Target, a DUF6194 domain-containing protein: MTQDEIISFVAAMDGVLTLRPAPGDGSPDVAWGDTFFYYAPDGVVPAAAQPFATIVTKNLPGDATSRLDRPDAHRVNIAAGKEEFTRWTGRPPGGREPATTAPAADDTVVAHPVYAAAGWLAVVNPGPRTRTATAELLSTAHRLARARHERRPGPSGG

Starting design, a 93-residue minibinder: MSKEEEEKEWAEALAEQIVKILKVNGNGKNPFYGINFAGGLIMDTDMTIEVAEYLLEALKEAYEEEEDPELKELIKKMIEVAKEKLKELKAEQ

Structure prediction before any mutation:
Amino acid sequence: MTQDEIISFVAAMDGVLTLRPAPGDGSPDVAWGDTFFYYAPDGVVPAAAQPFATIVTKNLPGDATSRLDRPDAHRVNIAAGKEEFTRWTGRPPGGREPATTAPAADDTVVAHPVYAAAGWLAVVNPGPRTRTATAELLSTAHRLARARHERRPGPSGG
Amino acid sequence: MSKEEEEKEWAEALAEQIVKILKVNGNGKNPFYGINFAGGLIMDTDMTIEVAEYLLEALKEAYEEEEDPELKELIKKMIEVAKEKLKELKAEQ
Repeated sequence: MTQDEIISFVAAMDGVLTLRPAPGDGSPDVAWGDTFFYYAPDGVVPAAAQPFATIVTKNLPGDATSRLDRPDAHRVNIAAGKEEFTRWTGRPPGGREPATTAPAADDTVVAHPVYAAAGWLAVVNPGPRTRTATAELLSTAHRLARARHERRPGPSGG
Repeated sequence: MSKEEEEKEWAEALAEQIVKILKVNGNGKNPFYGINFAGGLIMDTDMTIEVAEYLLEALKEAYEEEEDPELKELIKKMIEVAKEKLKELKAEQ
């Protein structure tokens, strides 16, 4: 899956706000060229809300395991919840992680190299092996984000 | 490994992730990393009261160890979010 395919797929989901940080908008330079997906049906990201998925094109500071320095490389990061995290990694979020610095294989669903304790999964350069899984994980993350948004307290009716 | 040790290790891992998010985009007034994302991570992660208590302790330790005054202030804000999370969890009990 290309970045444009992922963006089109996710943006078609209900209530998705797609943000693409760029120079001049006040965003940090590490985020330029990345994509952030929020469930925000009114077009406004709530306070203390994380994205349900992102696409990153550069390694995070202190983590080069995905080798995003390669041309056209990208990693889709997905907050798919503890059930999917456990299914794909064999461990719940917060379980003891194997000590490894080995680069992540492309086209493979893995624990997010930095946010695994929060239940994030990742896929570097999704391809034929993970196309269906990536789409299903993104749909799950969207459903969970919508559910969390609908549970946020609103103004009291009186 | 005991349940208590697992919960403490989980909370310490969460605290490390929070600090990494804060380092990317500290007090930016946009949703990209920073306090909004870190706060959202705290509020959206399913955790027990025990894990939330250990998270609060881990964030207080990170606050005391941090030498950069800007990052210390951001960690202090996350301590307040963790207190709010803990309050919500206790109210649901």

The binder's first helix lies along target residues V114 to A118. Its second helix meets a hydrophobic strand surface (target L19, F36 and Y38), follows the target loop from V45 to P51, and reaches target R148. All structures and binding outcomes here are computed, and none is measured. Each candidate is compared with its parent, the best design so far, and its substitutions are carried forward only if it becomes the new parent.

## Candidate 1: E6D

Is E6D expected to increase the binder's affinity for the target?

Result: No; essentially no change is expected. Binder E6, in the first helix, only grazes target G94, and the shorter aspartate makes no lasting contact. A salt bridge appears between binder D44 and target R152, without evident benefit.

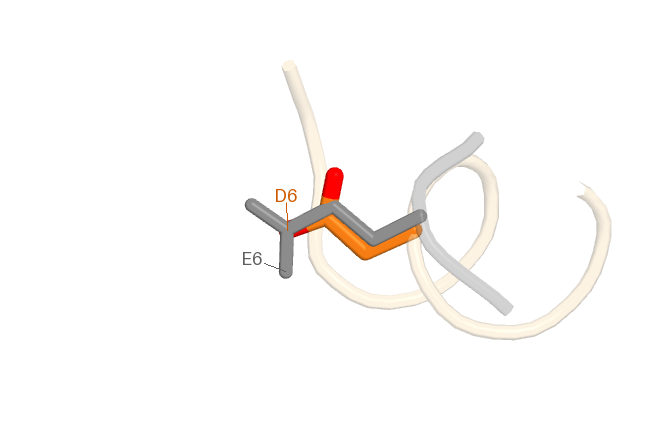
E6D, with the old side chain gray and the new one orange; target residues, blue in other close-ups, are too distant to appear. The close-ups each come from a single predicted structure, whose polar contacts are dashed; the text follows the consensus of the predictions, so the two can differ.

## Candidate 2: I21W and N36V

Is the I21W/N36V variant predicted to bind more strongly?

Result: No, it is predicted to bind far more weakly. In the first helix, tryptophan rests against target Y115 as isoleucine does. In the second, valine contacts target Y38, giving up asparagine's packing against target A47 and hydrogen bonds to the backbone of A48 and A49. The binder shifts, and its P31 loses hold of target Y38. Added bulk, lost bonds or both could be responsible.

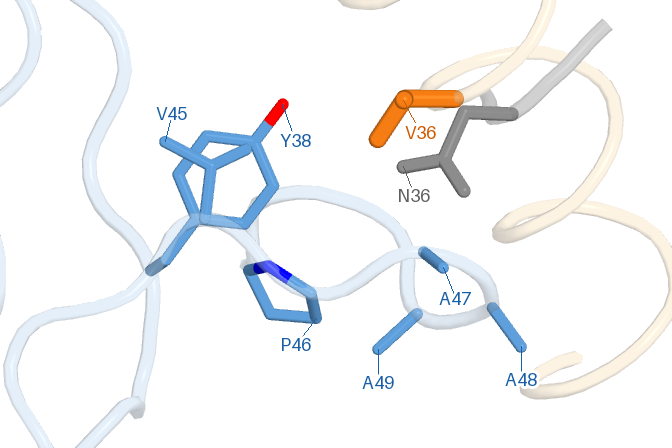
N36V beside target Y38 and the V45 to A49 loop.

## Candidate 3: L14H and M43V

With L14H and M43V, does the modelled binder become less sticky toward the target?

Result: Yes, it is predicted to be much less sticky. Binder L14, in the first helix, packs against target A117 and A118, which the more polar histidine hardly reaches. Binder position 43 is peripheral with either side chain. The pose moves, loosening binder N36 from the target loop. Poorer packing at position 14 is a plausible cause, though neither substitution is tested alone.

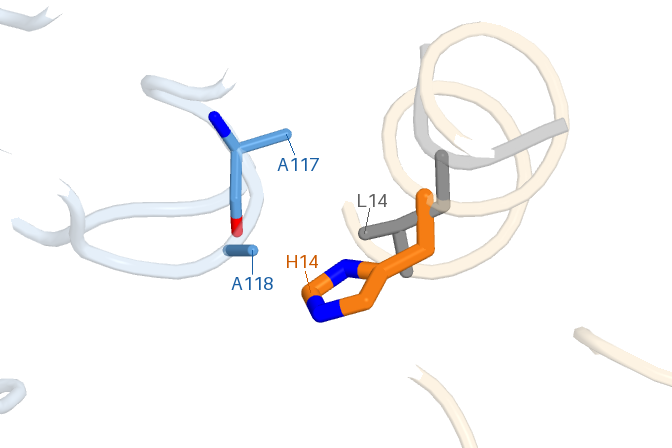
L14H beside target A117 and A118.

## Candidate 4: Y33R

Is it correct to say that the Y33R variant outperforms the parent in predicted binding?

Result: Incorrect; it is predicted to underperform. Binder Y33, in the second helix, lies against target F36, whereas arginine finds no stable partner. Binder N36 also loses its hydrogen bonds to the target loop. A flexible, charged side chain probably suits this hydrophobic surface less than a ring does.

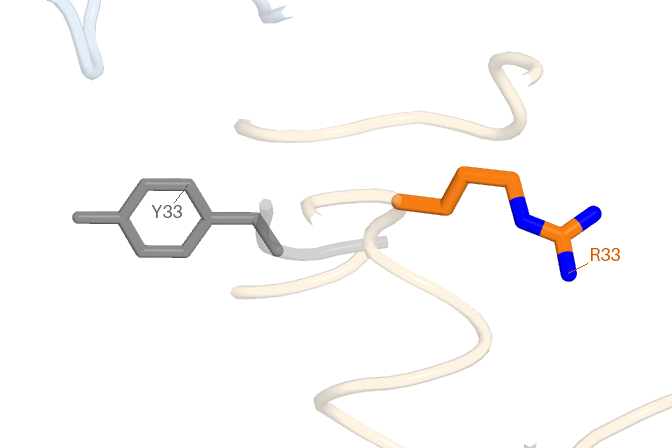
Y33R, with the old binder laid onto the new pose and no target residue near enough to draw.

## Candidate 5: W10F and D44N

Are W10F and D44N together expected to increase affinity?

Result: No; a large decrease is expected. In the parent, binder W10 contacts target P93, G94 and A117 and hydrogen-bonds to the A117 backbone, while binder D44 forms a salt bridge with target R148. Phenylalanine lacks the indole NH, and asparagine lacks the charge. The variant cannot be placed reliably on the target, so its contacts are unknown, and either loss could matter.

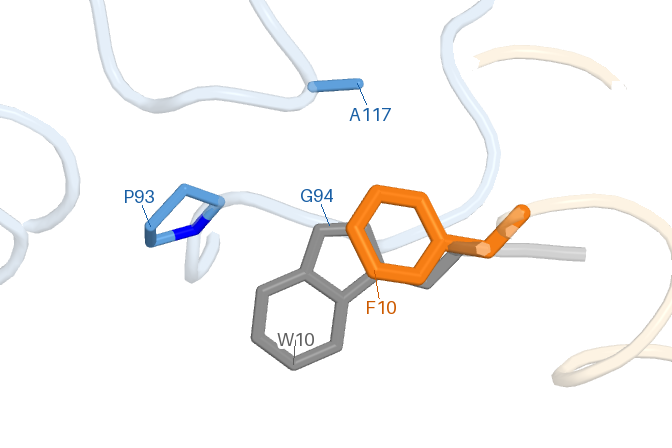
W10F with target P93, G94 and A117.

## Candidate 6: Q17E

Is the Q17E variant predicted to bind more strongly?

Result: Yes, it is predicted to bind far more strongly, and it becomes the parent. Both side chains reach from the first helix to target V114, Y115 and A117. Glutamine hydrogen-bonds to the target backbone at V114, whereas glutamate does so at A116, A117 and A118. These alanines begin a helix, where exposed NH groups probably welcome a negative carboxylate. The gain comes despite a lost salt bridge between binder E9 and target R96.

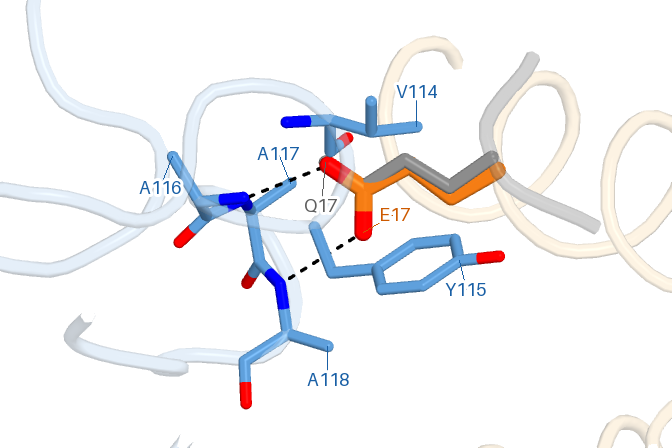
Q17E beside target residues V114 to A118.

## Candidate 7: F32M

With F32M, does the modelled binder become less sticky?

Result: Yes, it is predicted to be less sticky. Binder F32, in the second helix, contacts target L19, P21, S27 and F36; methionine trades S27 for Y38. Binder N25, N30 and P31 also lose contacts, suggesting that the flexible chain seats this region less well than the ring.

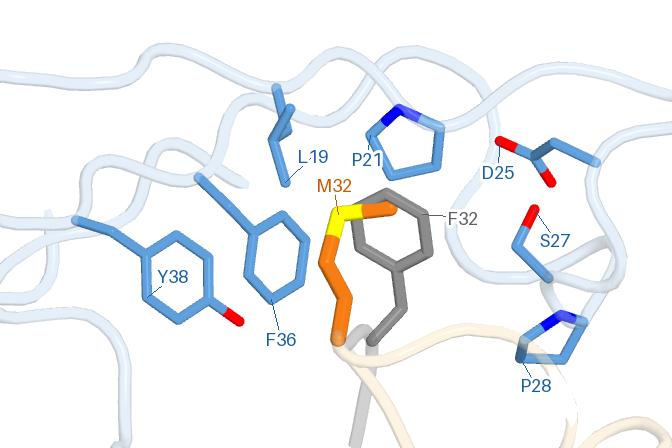
F32M among target L19, P21, S27, F36 and Y38.

## Candidate 8: N25Y

Is it correct to say that the N25Y variant outperforms the parent in predicted binding?

Result: Correct; it is predicted to outperform the parent and replaces it. Near the end of the first helix, asparagine touches target P28, while tyrosine reaches target A31 and F36. Binder V24 now meets target V30 and P61, and binder K20 hydrogen-bonds to the P61 backbone. The added packing plausibly outweighs contacts lost by binder W10, N30 and P31.

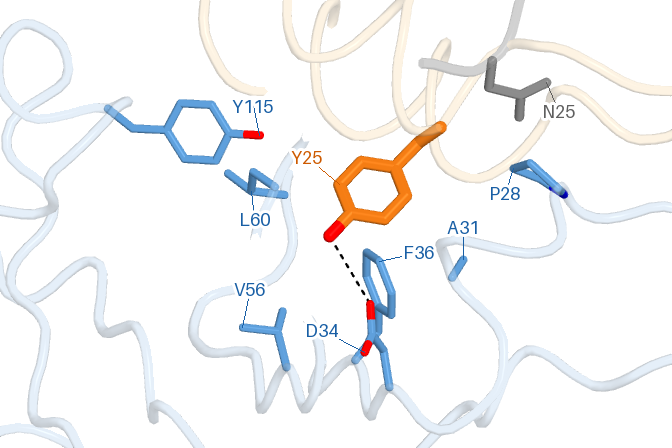
N25Y near target P28, A31, F36 and L60.

## Candidate 9: L14F

Is L14F expected to increase affinity?

Result: No; a large decrease is expected. Leucine fits against target A117 and A118, but phenylalanine only skims them, as histidine does in candidate 3. A new contact between binder L41 and target W120 does not compensate. Since both a polar and a nonpolar ring pack poorly here, shape seems to matter beyond hydrophobicity.

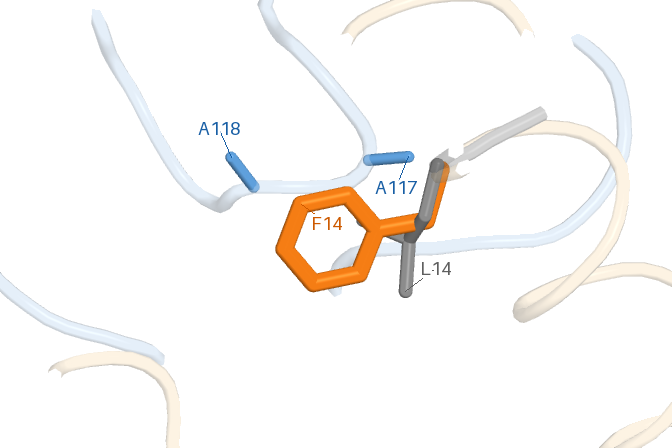
L14F beside target A117 and A118.

## Candidate 10: E17P and G40L

Is the E17P/G40L variant predicted to bind more strongly?

Result: No, much weaker binding is predicted. Proline loses glutamate's hydrogen bonds to target A116, A117 and A118, scarcely reaches target V114, and may distort the first helix. In the second helix, leucine adds packing against target A48, A49 and Q50, which glycine only brushes. The lost bonds are a likely cause, but the separate effect of G40L is unknown.

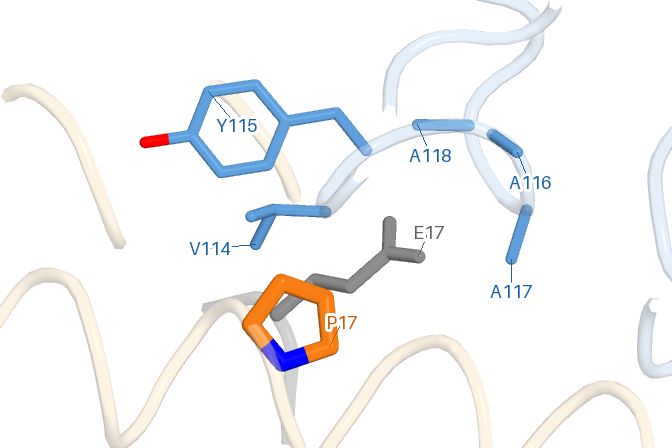
E17P beside target residues V114 to A118.

## Candidate 11: Y25N and M43H

With Y25N and M43H, does the modelled binder become less sticky?

Result: Yes, a looser hold is predicted. Binder position 25 retreats from target A31 and F36 to P28, and the contacts gained by binder K20 and V24 disappear. Histidine at position 43, like methionine, hardly meets target A48. This mirrors candidate 8, so removing the tyrosine probably explains the decline.

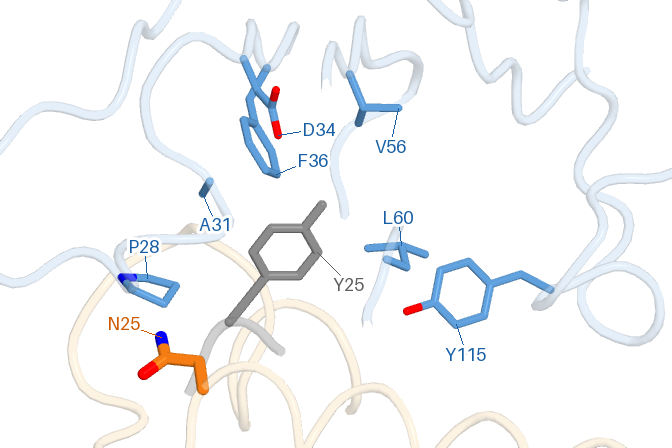
Y25N near target P28, A31, F36 and L60.

## Candidate 12: F32I

Is it correct to say that the F32I variant outperforms the parent in predicted binding?

Result: Incorrect; predicted performance is on par. In this parent, binder F32 contacts target L19 and V45, and isoleucine contacts L19 and Y38. A branched hydrophobic side chain apparently serves as well as the ring. The methionine of candidate 7 sits in a different parent, so the two replacements are not directly comparable.

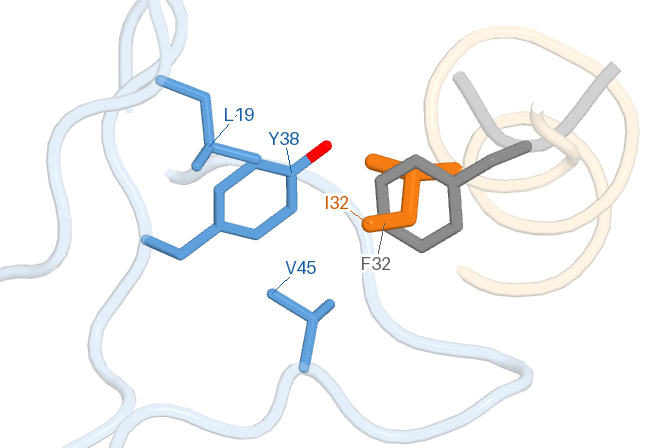
F32I with target L19, Y38 and V45.

## Candidate 13: E17W and Y33T

Are E17W and Y33T together expected to increase affinity?

Result: No; a large decrease is expected. Tryptophan still touches target V114 and A117 but loses glutamate's hydrogen bonds to the backbone. Binder Y33 covers target L19, P21, S27 and F36, and the small threonine holds none of them steadily. Both losses probably contribute, in line with candidates 4 and 6.

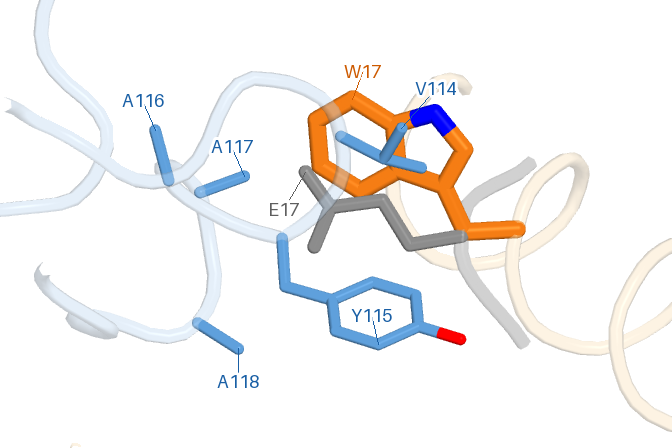
E17W beside target residues V114 to A118.

## Candidate 14: K20Y and F32I

Is the K20Y/F32I variant predicted to bind more strongly?

Result: Yes, stronger binding is predicted, and both substitutions pass into the new parent. In the first helix, tyrosine keeps lysine's contacts with target P61 and V114, including a hydrogen bond to the P61 backbone, and adds target L60 and Y115. Binder I32 retains target L19 and V45 and adds Y38. Because F32I alone makes little difference on the same parent, the tyrosine's broader packing probably supplies the gain.

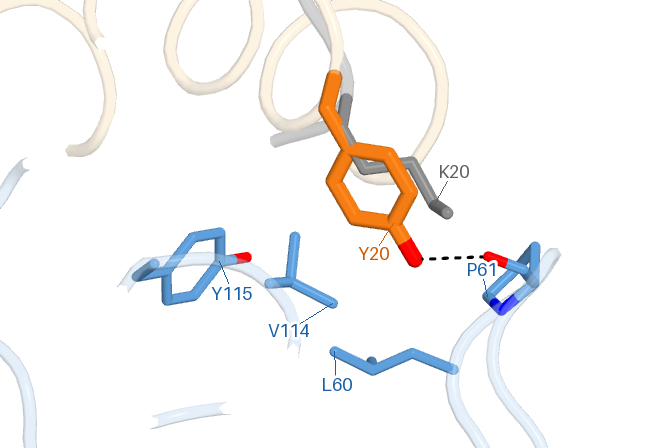
K20Y among target L60, P61, V114 and Y115.

## Candidate 15: Y25F and N36I

With Y25F and N36I, does the modelled binder become less sticky?

Result: No, it is predicted to be about equally sticky. Phenylalanine keeps tyrosine's contacts with target P28, V30 and A31 and exchanges F36 for L60. Isoleucine, like asparagine, rests against target A47, and the hydrogen bond to target A49 survives because it joins two backbones. In this parent, neither polar group seems essential.

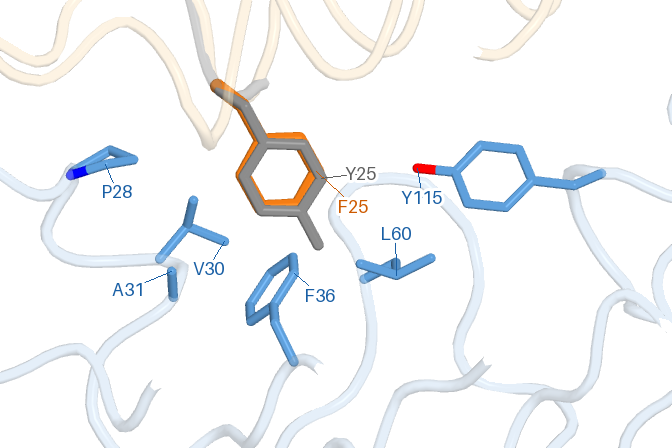
Y25F near target P28, V30, A31, F36 and L60.

## Candidate 16: E12L and Y25F

Is it correct to say that the E12L/Y25F variant outperforms the parent in predicted binding?

Result: Incorrect; the two are predicted to be on par, so the parent stays. Binder position 12, in the first helix, has no persistent target contact as glutamate or leucine. Binder F25 again swaps target F36 for L60, suggesting that the ring matters more than the hydroxyl.

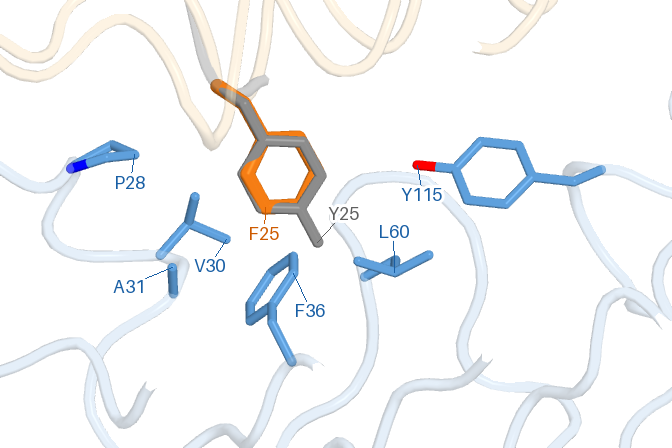
Y25F with target P28, V30, A31, F36 and L60.

## What this target wants from a binder

The best design is candidate 14, which carries Q17E, K20Y, N25Y and F32I. It has a confidently modelled interface and is predicted to bind far better than the start.

Its sequence: MSKEEEEKEWAEALAEEIVYILKVYGNGKNPIYGINFAGGLIMDTDMTIEVAEYLLEALKEAYEEEEDPELKELIKKMIEVAKEKLKELKAEQ

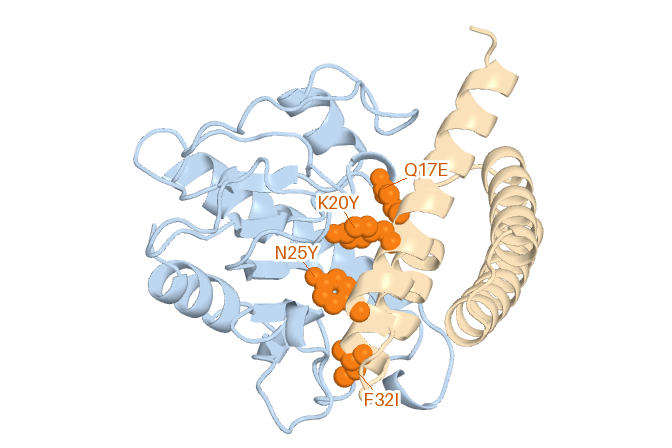
The final complex, with the target pale blue, the binder pale orange and side chains that differ from the start as orange spheres.

On the binder's first helix, the predictions favor glutamate at position 17, bonded to the backbone of target A116 to A118, with W10 and a snug L14 alongside. They also favor tyrosine at position 20, against target L60, P61, V114 and Y115, and tyrosine or phenylalanine at position 25, against target P28, V30 and A31.

On the second helix, they favor isoleucine or phenylalanine at position 32 and tyrosine at 33, covering the target's hydrophobic strands. Binder position 36 accepts asparagine or, alongside F25, isoleucine. Binder F37 packs near target W120 and binder D44 pairs with target R148, although neither is varied alone.

The predictions argue against rings at binder position 14, losing the carboxylate at 17, methionine at 32, and removing the ring at 25 or 33. The pairs I21W/N36V and W10F/D44N are also disfavored, while the substitutions tried at peripheral positions 6 and 12 bring no predicted gain.